Interviewer: The target is a DUF3253 domain-containing protein from Devosiaceae: MRKPNQTERNALAMVKRCGGSYCPSQDACAEPFIMDTLNGLVRKKYLSVSAEDGAPPMFKLTAYGEREAVNG

The starting nanobody, numbered sequentially along its chain, is: QVQLVESGGGSVQAGGSLRLSCAASGSVSSIDYMGWFRQAPGKEREGVAALRTDDGSTYYANSVKGRFTVSLDNAKNTVYLQMNSLKPEDTALYYCAAIVFGPGSYRKYKVHSYWGQGTQVTVSA

Backbone model:
Amino acid sequence: MRKPNQTERNALAMVKRCGGSYCPSQDACAEPFIMDTLNGLVRKKYLSVSAEDGAPPMFKLTAYGEREAVNG
Amino acid sequence: QVQLVESGGGSVQAGGSLRLSCAASGSVSSIDYMGWFRQAPGKEREGVAALRTDDGSTYYANSVKGRFTVSLDNAKNTVYLQMNSLKPEDTALYYCAAIVFGPGSYRKYKVHSYWGQGTQVTVSA
Repeated sequence: MRKPNQTERNALAMVKRCGGSYCPSQDACAEPFIMDTLNGLVRKKYLSVSAEDGAPPMFKLTAYGEREAVNG
Repeated sequence: QVQLVESGGGSVQAGGSLRLSCAASGSVSSIDYMGWFRQAPGKEREGVAALRTDDGSTYYANSVKGRFTVSLDNAKNTVYLQMNSLKPEDTALYYCAAIVFGPGSYRKYKVHSYWGQGTQVTVSA
């Protein structure tokens, strides 16, 4: 698992400031651009993603992401 | 706390080229993405092209791939949109956007988007 680059660390810090969960649809204009960074963090296991039927996706810090957000 | 100033819009015949510019000022070191949206009359605003500032990764809408190129001059904090092979369907108000993950003065929960006032591009047949 690779260390996050600076943009990914910025995104993790943002999710931490949001209380550990972030829904990109609340930032609809930015959403199409930032999904690449968020999905990359899911692949690296710093985030998890869930979507209930009919609800927009929610990104959450994992335990690994929590440690990296503090370090970053 | 990012200010964006667009320029380079205008009228051109189909098949022509234009280059849009967007100069960023203020907290420019915090910008994570810079890019372009457009809105044509009667249509929703759509993302056109964007660039991630740390590694230069790009995004393009399918309708503009191969014709438009986004680029960044880090020394000038300026993003460009080179538009080639323009079509009447590209007629729209083009907006520059900057996207920031980092904190603003009063923001705690979300990504911040900053917008220019828009520059008109008109492509005549």

Designer: Nothing here is measured; all structures and binding effects are computed predictions.

Interviewer: The first mutant pairs p.Asp54Asn with p.Lys108Met. In CDR2, Asp54 hydrogen-bonds to target Thr7, while Lys108 in CDR3 grazes target Arg17 and Cys18. Does it bind more or less avidly?

Designer: Less avidly, the prediction suggests, so the starting design stays. No reliable pose emerges. Asparagine may be a poorer partner for Thr7 than charged aspartate, though either mutation could be responsible.

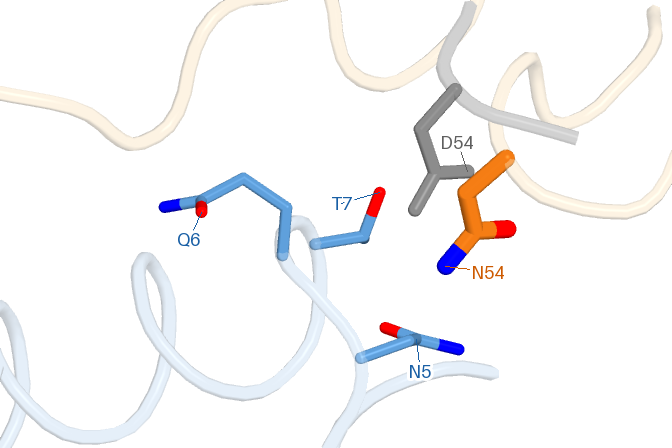
The p.Asp54Asn site near target Asn5, Gln6 and Thr7, with the old side chain gray, the new one orange and target residues blue. Dashes in these pictures mark polar contacts in a single prediction; the description keeps to bonds found in a majority of the models.

Interviewer: Summarise the consequence of p.Pro103Arg, p.Tyr106Ser and p.Ser113Val in CDR3. Pro103 rests against target Arg17, Tyr106 has no stable contact, and Ser113 skims target Ala30.

Designer: Enhanced predicted binding, making this the current lead. Neither Arg103 nor Ser106 holds the target steadily, and Val113 still only skims Ala30. In CDR1, Asp32 gains packing against target Thr7 and Asn10, but the contacts don't really explain the gain.

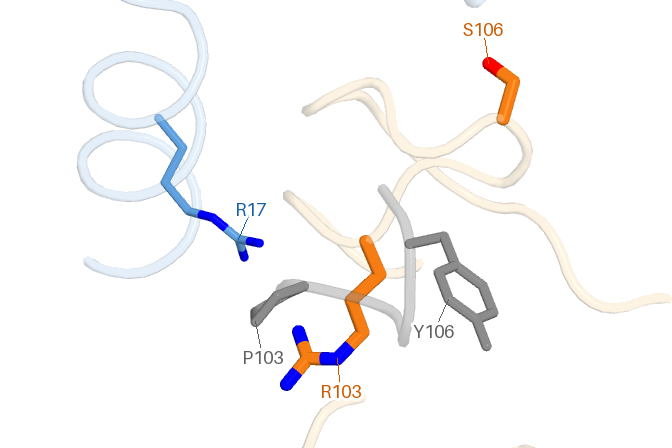
The p.Pro103Arg and p.Tyr106Ser sites with target Arg17.

Interviewer: How would p.Asp54Ser with p.Ile99Asp change engagement? Asp54 bonds to target Gln6 and Thr7, and Ile99 in CDR3 lies against target Ala30 and Phe33.

Designer: They greatly weaken modelled engagement, leaving no credible pose. Burying a charge against that nonpolar patch is probably costly, and serine may not replace aspartate's bonds.

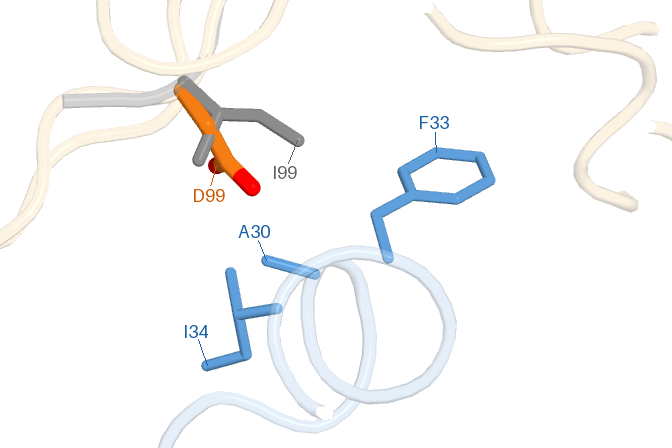
The p.Ile99Asp site with target Ala30, Phe33 and Ile34.

Interviewer: Do p.Ile99Thr and p.Tyr109Phe make a better binder? Ile99 covers that same patch, and Tyr109 leans on target Arg17 and Cys18.

Designer: No, a much worse one by prediction, without a dependable pose. Threonine keeps isoleucine's branching but is smaller and polar, so it may cover the patch poorly. Losing Tyr109's hydroxyl could also matter.

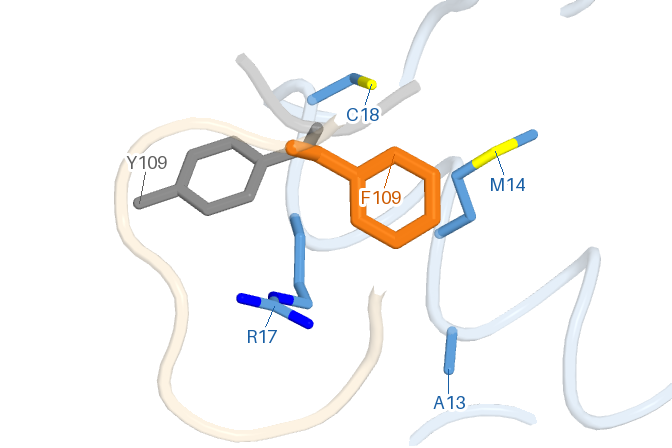
The p.Tyr109Phe site with target Met14, Arg17 and Cys18.

Interviewer: Is p.Lys110Arg with p.His112Ile an improvement or a regression? In CDR3, Lys110 touches target Asp27, and His112 makes no lasting contact.

Designer: A predicted improvement, and both mutations join the current lead. Arg110 forms a salt bridge with target Asp27, bonds to Gln26's backbone and packs against Cys18 and Tyr22. Its broad, charged tip plausibly helps, although Ile112, still without steady contact, might act through loop shape.

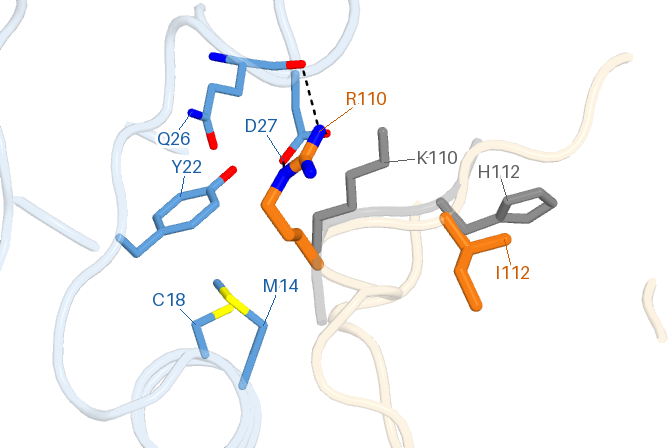
The p.Lys110Arg and p.His112Ile sites with target Cys18, Tyr22, Gln26 and Asp27.

Interviewer: Take p.Asp32Ser and p.Asp55Thr. Asp32 hydrogen-bonds to target Asn10, while Asp55 in CDR2 has no regular partner. More avid or less?

Designer: Far less avid, it seems from the model, which cannot place the binder with confidence. Serine may be too short to reach Asn10, though Asp55 could matter indirectly.

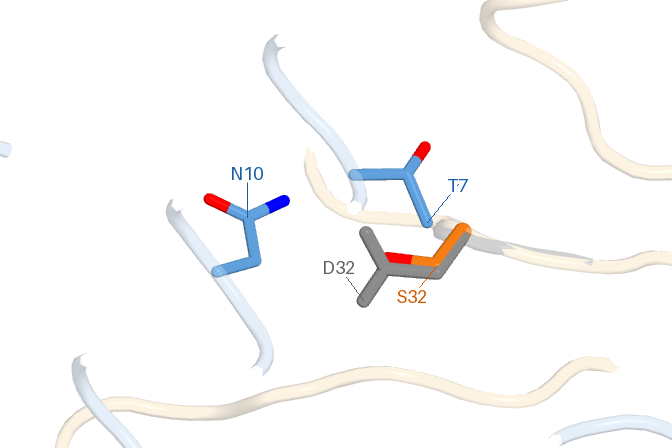
The p.Asp32Ser site with target Thr7 and Asn10.

Interviewer: What is the consequence of p.Tyr33Arg with p.Gly104Ser? In CDR1, Tyr33 packs against target Phe33 and Ile34, and bonds to Thr37 and Phe33's backbone. Gly104 brushes target Arg17.

Designer: Sharply reduced predicted binding, with no trustworthy pose. Tyrosine offers both a ring for nonpolar packing and a hydroxyl for bonding, which flexible, charged arginine probably cannot reproduce.

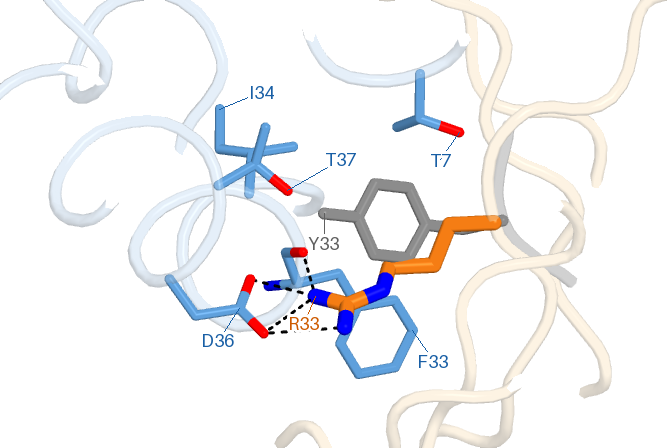
The p.Tyr33Arg site with target Phe33, Ile34 and Thr37.

Interviewer: How would p.Asp32Glu, p.Asp54Ser and p.Arg110Lys affect engagement? The aspartates bond to target Asn10, Asn5 and Thr7, and Arg110 pairs with target Asp27.

Designer: They weaken it severely in the model. The binder docks differently, with Lys110 against target Val49, Ala51 and Pro57, and neither Glu32 nor Ser54 in steady contact. Lysine suited the original pose earlier, so I suspect the lost aspartates.

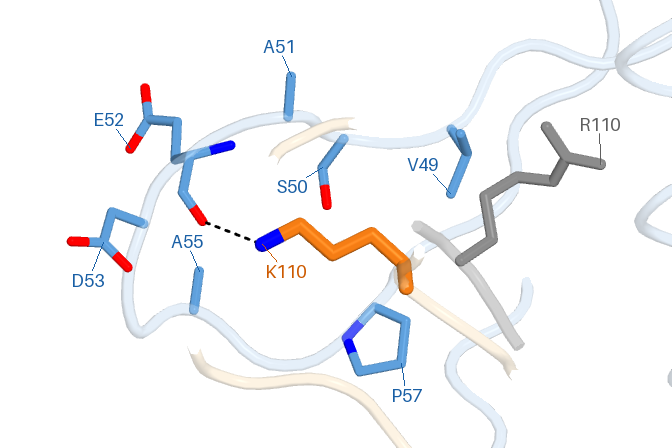
The p.Arg110Lys site in superimposed binders, with target Val49, Ala51 and Pro57.

Interviewer: Do p.Ala50Ile and p.Arg110His give a better binder? Ala50 in CDR2 meets target Phe33, and Arg110 spans target Cys18, Tyr22, Gln26 and Asp27.

Designer: No, it's predicted to be much the same, so the current lead stays. Ile50 still meets Phe33, and His110 keeps the packing except at Asp27. The salt bridge therefore looks dispensable, unless Ile50 compensates.

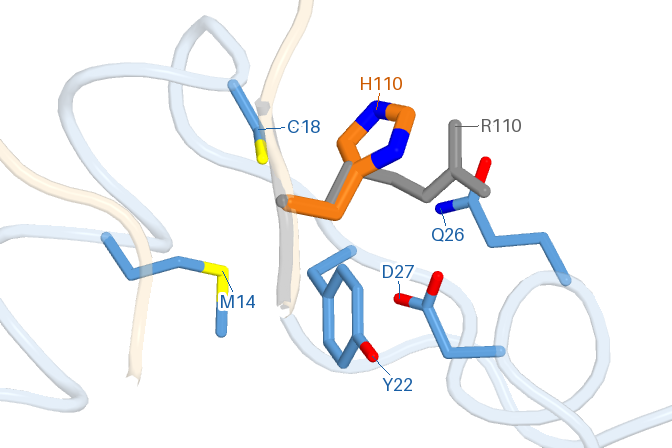
The p.Arg110His site with target Cys18, Tyr22, Gln26 and Asp27.

Interviewer: Improvement or regression for p.Ala50Val, p.Gly104Met and p.Arg107Pro? Ala50 contacts target Phe33, while Gly104 and Arg107 only graze target Arg17.

Designer: Neither; it is predicted to perform on par and isn't kept. Val50 retains Phe33, Met104's backbone bonds to Arg17, and Pro107 has no steady contact. Binder Arg103 now nears the like-charged Arg17, and Arg52 loses its salt bridge to target Asp36, so gains and losses may cancel.

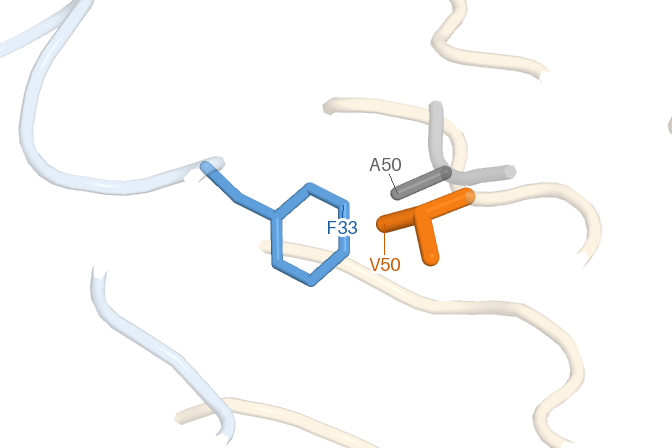
The p.Ala50Val site with target Phe33.

Interviewer: Consider p.Tyr33Phe with p.Phe101Asp. Tyr33 bonds to target Phe33 and Thr37, and Phe101 in CDR3 nestles among target Thr7, Asn10, Ala11, Met14, Ile34 and Thr37. More or less avid?

Designer: Much less, by prediction, and no convincing pose remains. Aspartate would put a charge into a largely nonpolar pocket, while phenylalanine at 33 lacks the bonding hydroxyl. Both plausibly hurt.

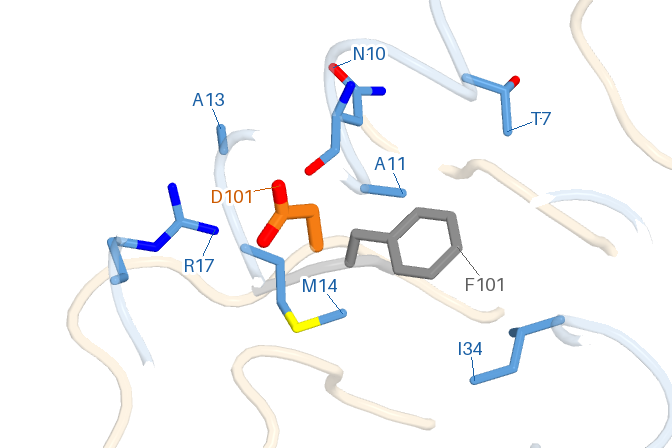
The p.Phe101Asp site with target Asn10, Ala11, Met14 and Ile34.

Interviewer: Summarise p.Ile99Met with p.Phe101Leu. Ile99 covers target Ala30 and Phe33, and Phe101 fills that pocket.

Designer: Greatly reduced computed binding, in a different pose. Met99 meets target Pro32 and Met35, while Leu101 meets target Pro24, Ser25 and Met35. Both replacements are hydrophobic, so shape apparently matters too.

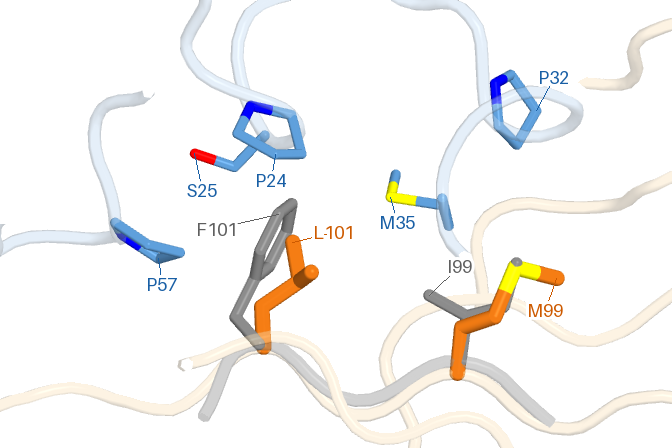
The p.Ile99Met and p.Phe101Leu sites in superimposed binders, with target Pro24, Ser25, Pro32 and Met35.

Interviewer: What do p.Tyr33Phe and p.Ile99Thr do together to engagement? Both original residues press against target Phe33.

Designer: They weaken predicted engagement drastically, with no settled pose. Removing a hydroxyl from a bonding site and adding one at a nonpolar site probably both cost something, but neither mutation appears alone.

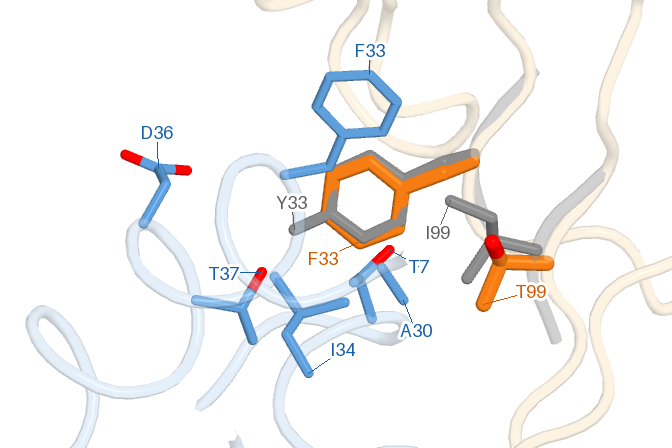
The p.Tyr33Phe and p.Ile99Thr sites with target Ala30, Phe33, Ile34 and Thr37.

Interviewer: Do p.Tyr59Ile and p.Arg110Gly make a better binder? Tyr59 in CDR2 rests on target Pro32 and Phe33, and Arg110 bonds to target Gln26 and Asp27.

Designer: Yes, a far better one in the prediction, and it becomes the current lead. Ile59 keeps Phe33, while Gly110 makes only glancing contact. Elsewhere, Arg103 reaches target Ala13, Ser106's backbone bonds to target Arg17, and Tyr109 packs against Arg17. Glycine may let CDR3 settle along that helix, though Ile59 could share the credit.

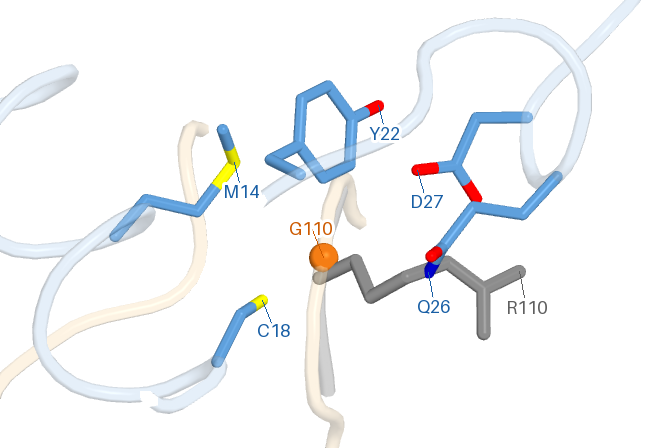
The p.Arg110Gly site with target Met14, Cys18, Tyr22, Gln26 and Asp27.

Interviewer: Are p.Phe101Trp and p.Tyr109Phe an improvement or a regression? Phe101 occupies its pocket, while Tyr109 packs on target Arg17 and bonds through its backbone to target Gln26.

Designer: A large predicted regression. Trp101 reaches further, to target Tyr22 and Leu38, but Phe109 makes only light contact. Binder Tyr33 loses target Phe33, and Arg52 loses its bridge to target Asp36. The bigger ring may displace neighbouring anchors.

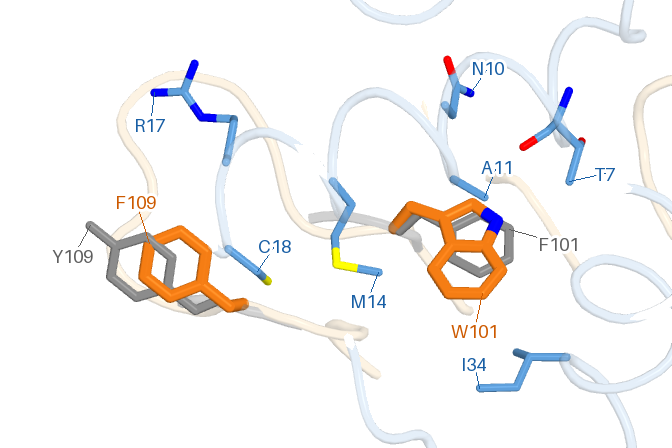
The p.Phe101Trp and p.Tyr109Phe sites with target Thr7, Asn10, Met14, Arg17 and Ile34.

Interviewer: Take p.Ile59Tyr with p.Arg103Ser. Ile59 touches target Phe33, and Arg103 now bonds to target Asn10 and packs against Ala13. More or less avid?

Designer: Less avid, the model suggests. Tyr59 regains target Pro32, but Ser103 merely brushes target Arg17. Binder Gly104, Ser106 and Tyr109 lose their hold on Arg17, although Phe101 gains a backbone bond to it. Arg103 may steady this loop, but its effect isn't isolated.

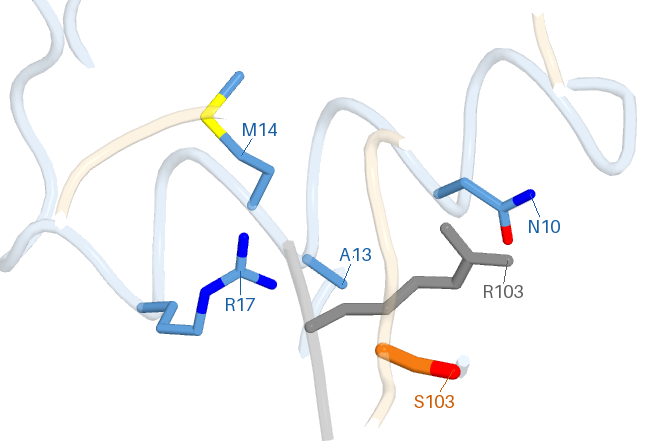
The p.Arg103Ser site with target Asn10, Ala13, Met14 and Arg17.

Interviewer: Which design comes out best overall?

Designer: The one carrying p.Tyr59Ile, p.Pro103Arg, p.Tyr106Ser, p.Lys110Gly, p.His112Ile and p.Ser113Val, predicted to bind far better than the start, with a confidently modelled interface: QVQLVESGGGSVQAGGSLRLSCAASGSVSSIDYMGWFRQAPGKEREGVAALRTDDGSTIYANSVKGRFTVSLDNAKNTVYLQMNSLKPEDTALYYCAAIVFGRGSSRKYGVIVYWGQGTQVTVSA

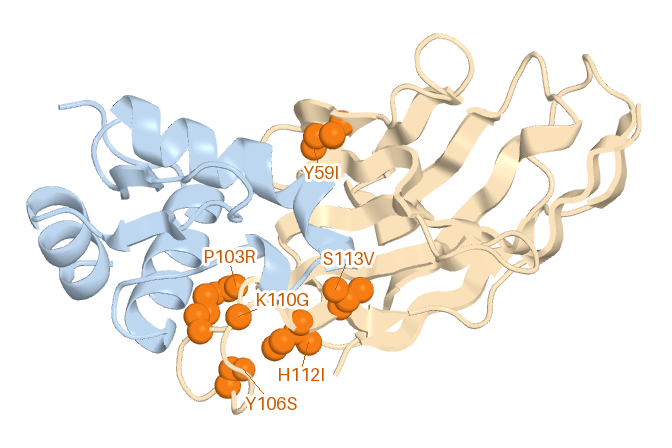
The final complex, with the target pale blue, the binder pale orange and side chains that differ from the start as orange spheres.

Interviewer: What does this target want from a binder?

Designer: The predictions favor a closely fitted nonpolar core: Phe101 in the pocket by target Met14 and Ile34, and Ile99 over target Ala30 and Phe33. Binder Tyr33, framework Phe37, Ile59 and a small or branched hydrophobic residue at 50 also surround Phe33.

Around that core, they favor Tyr33's hydroxyl, Asp32 and Arg103 for target Asn10, Asp54 for target Thr7, and Arg52 for target Asp36 and Thr37. CDR3 does best lying along target Arg17, with glycine at 110 rather than a salt bridge.

They argue against charge or polarity at 99 and 101, reshaping either side chain, and replacing Tyr33, Asp32 or Asp54. Since the mutations always come in groups, each preference remains an inference.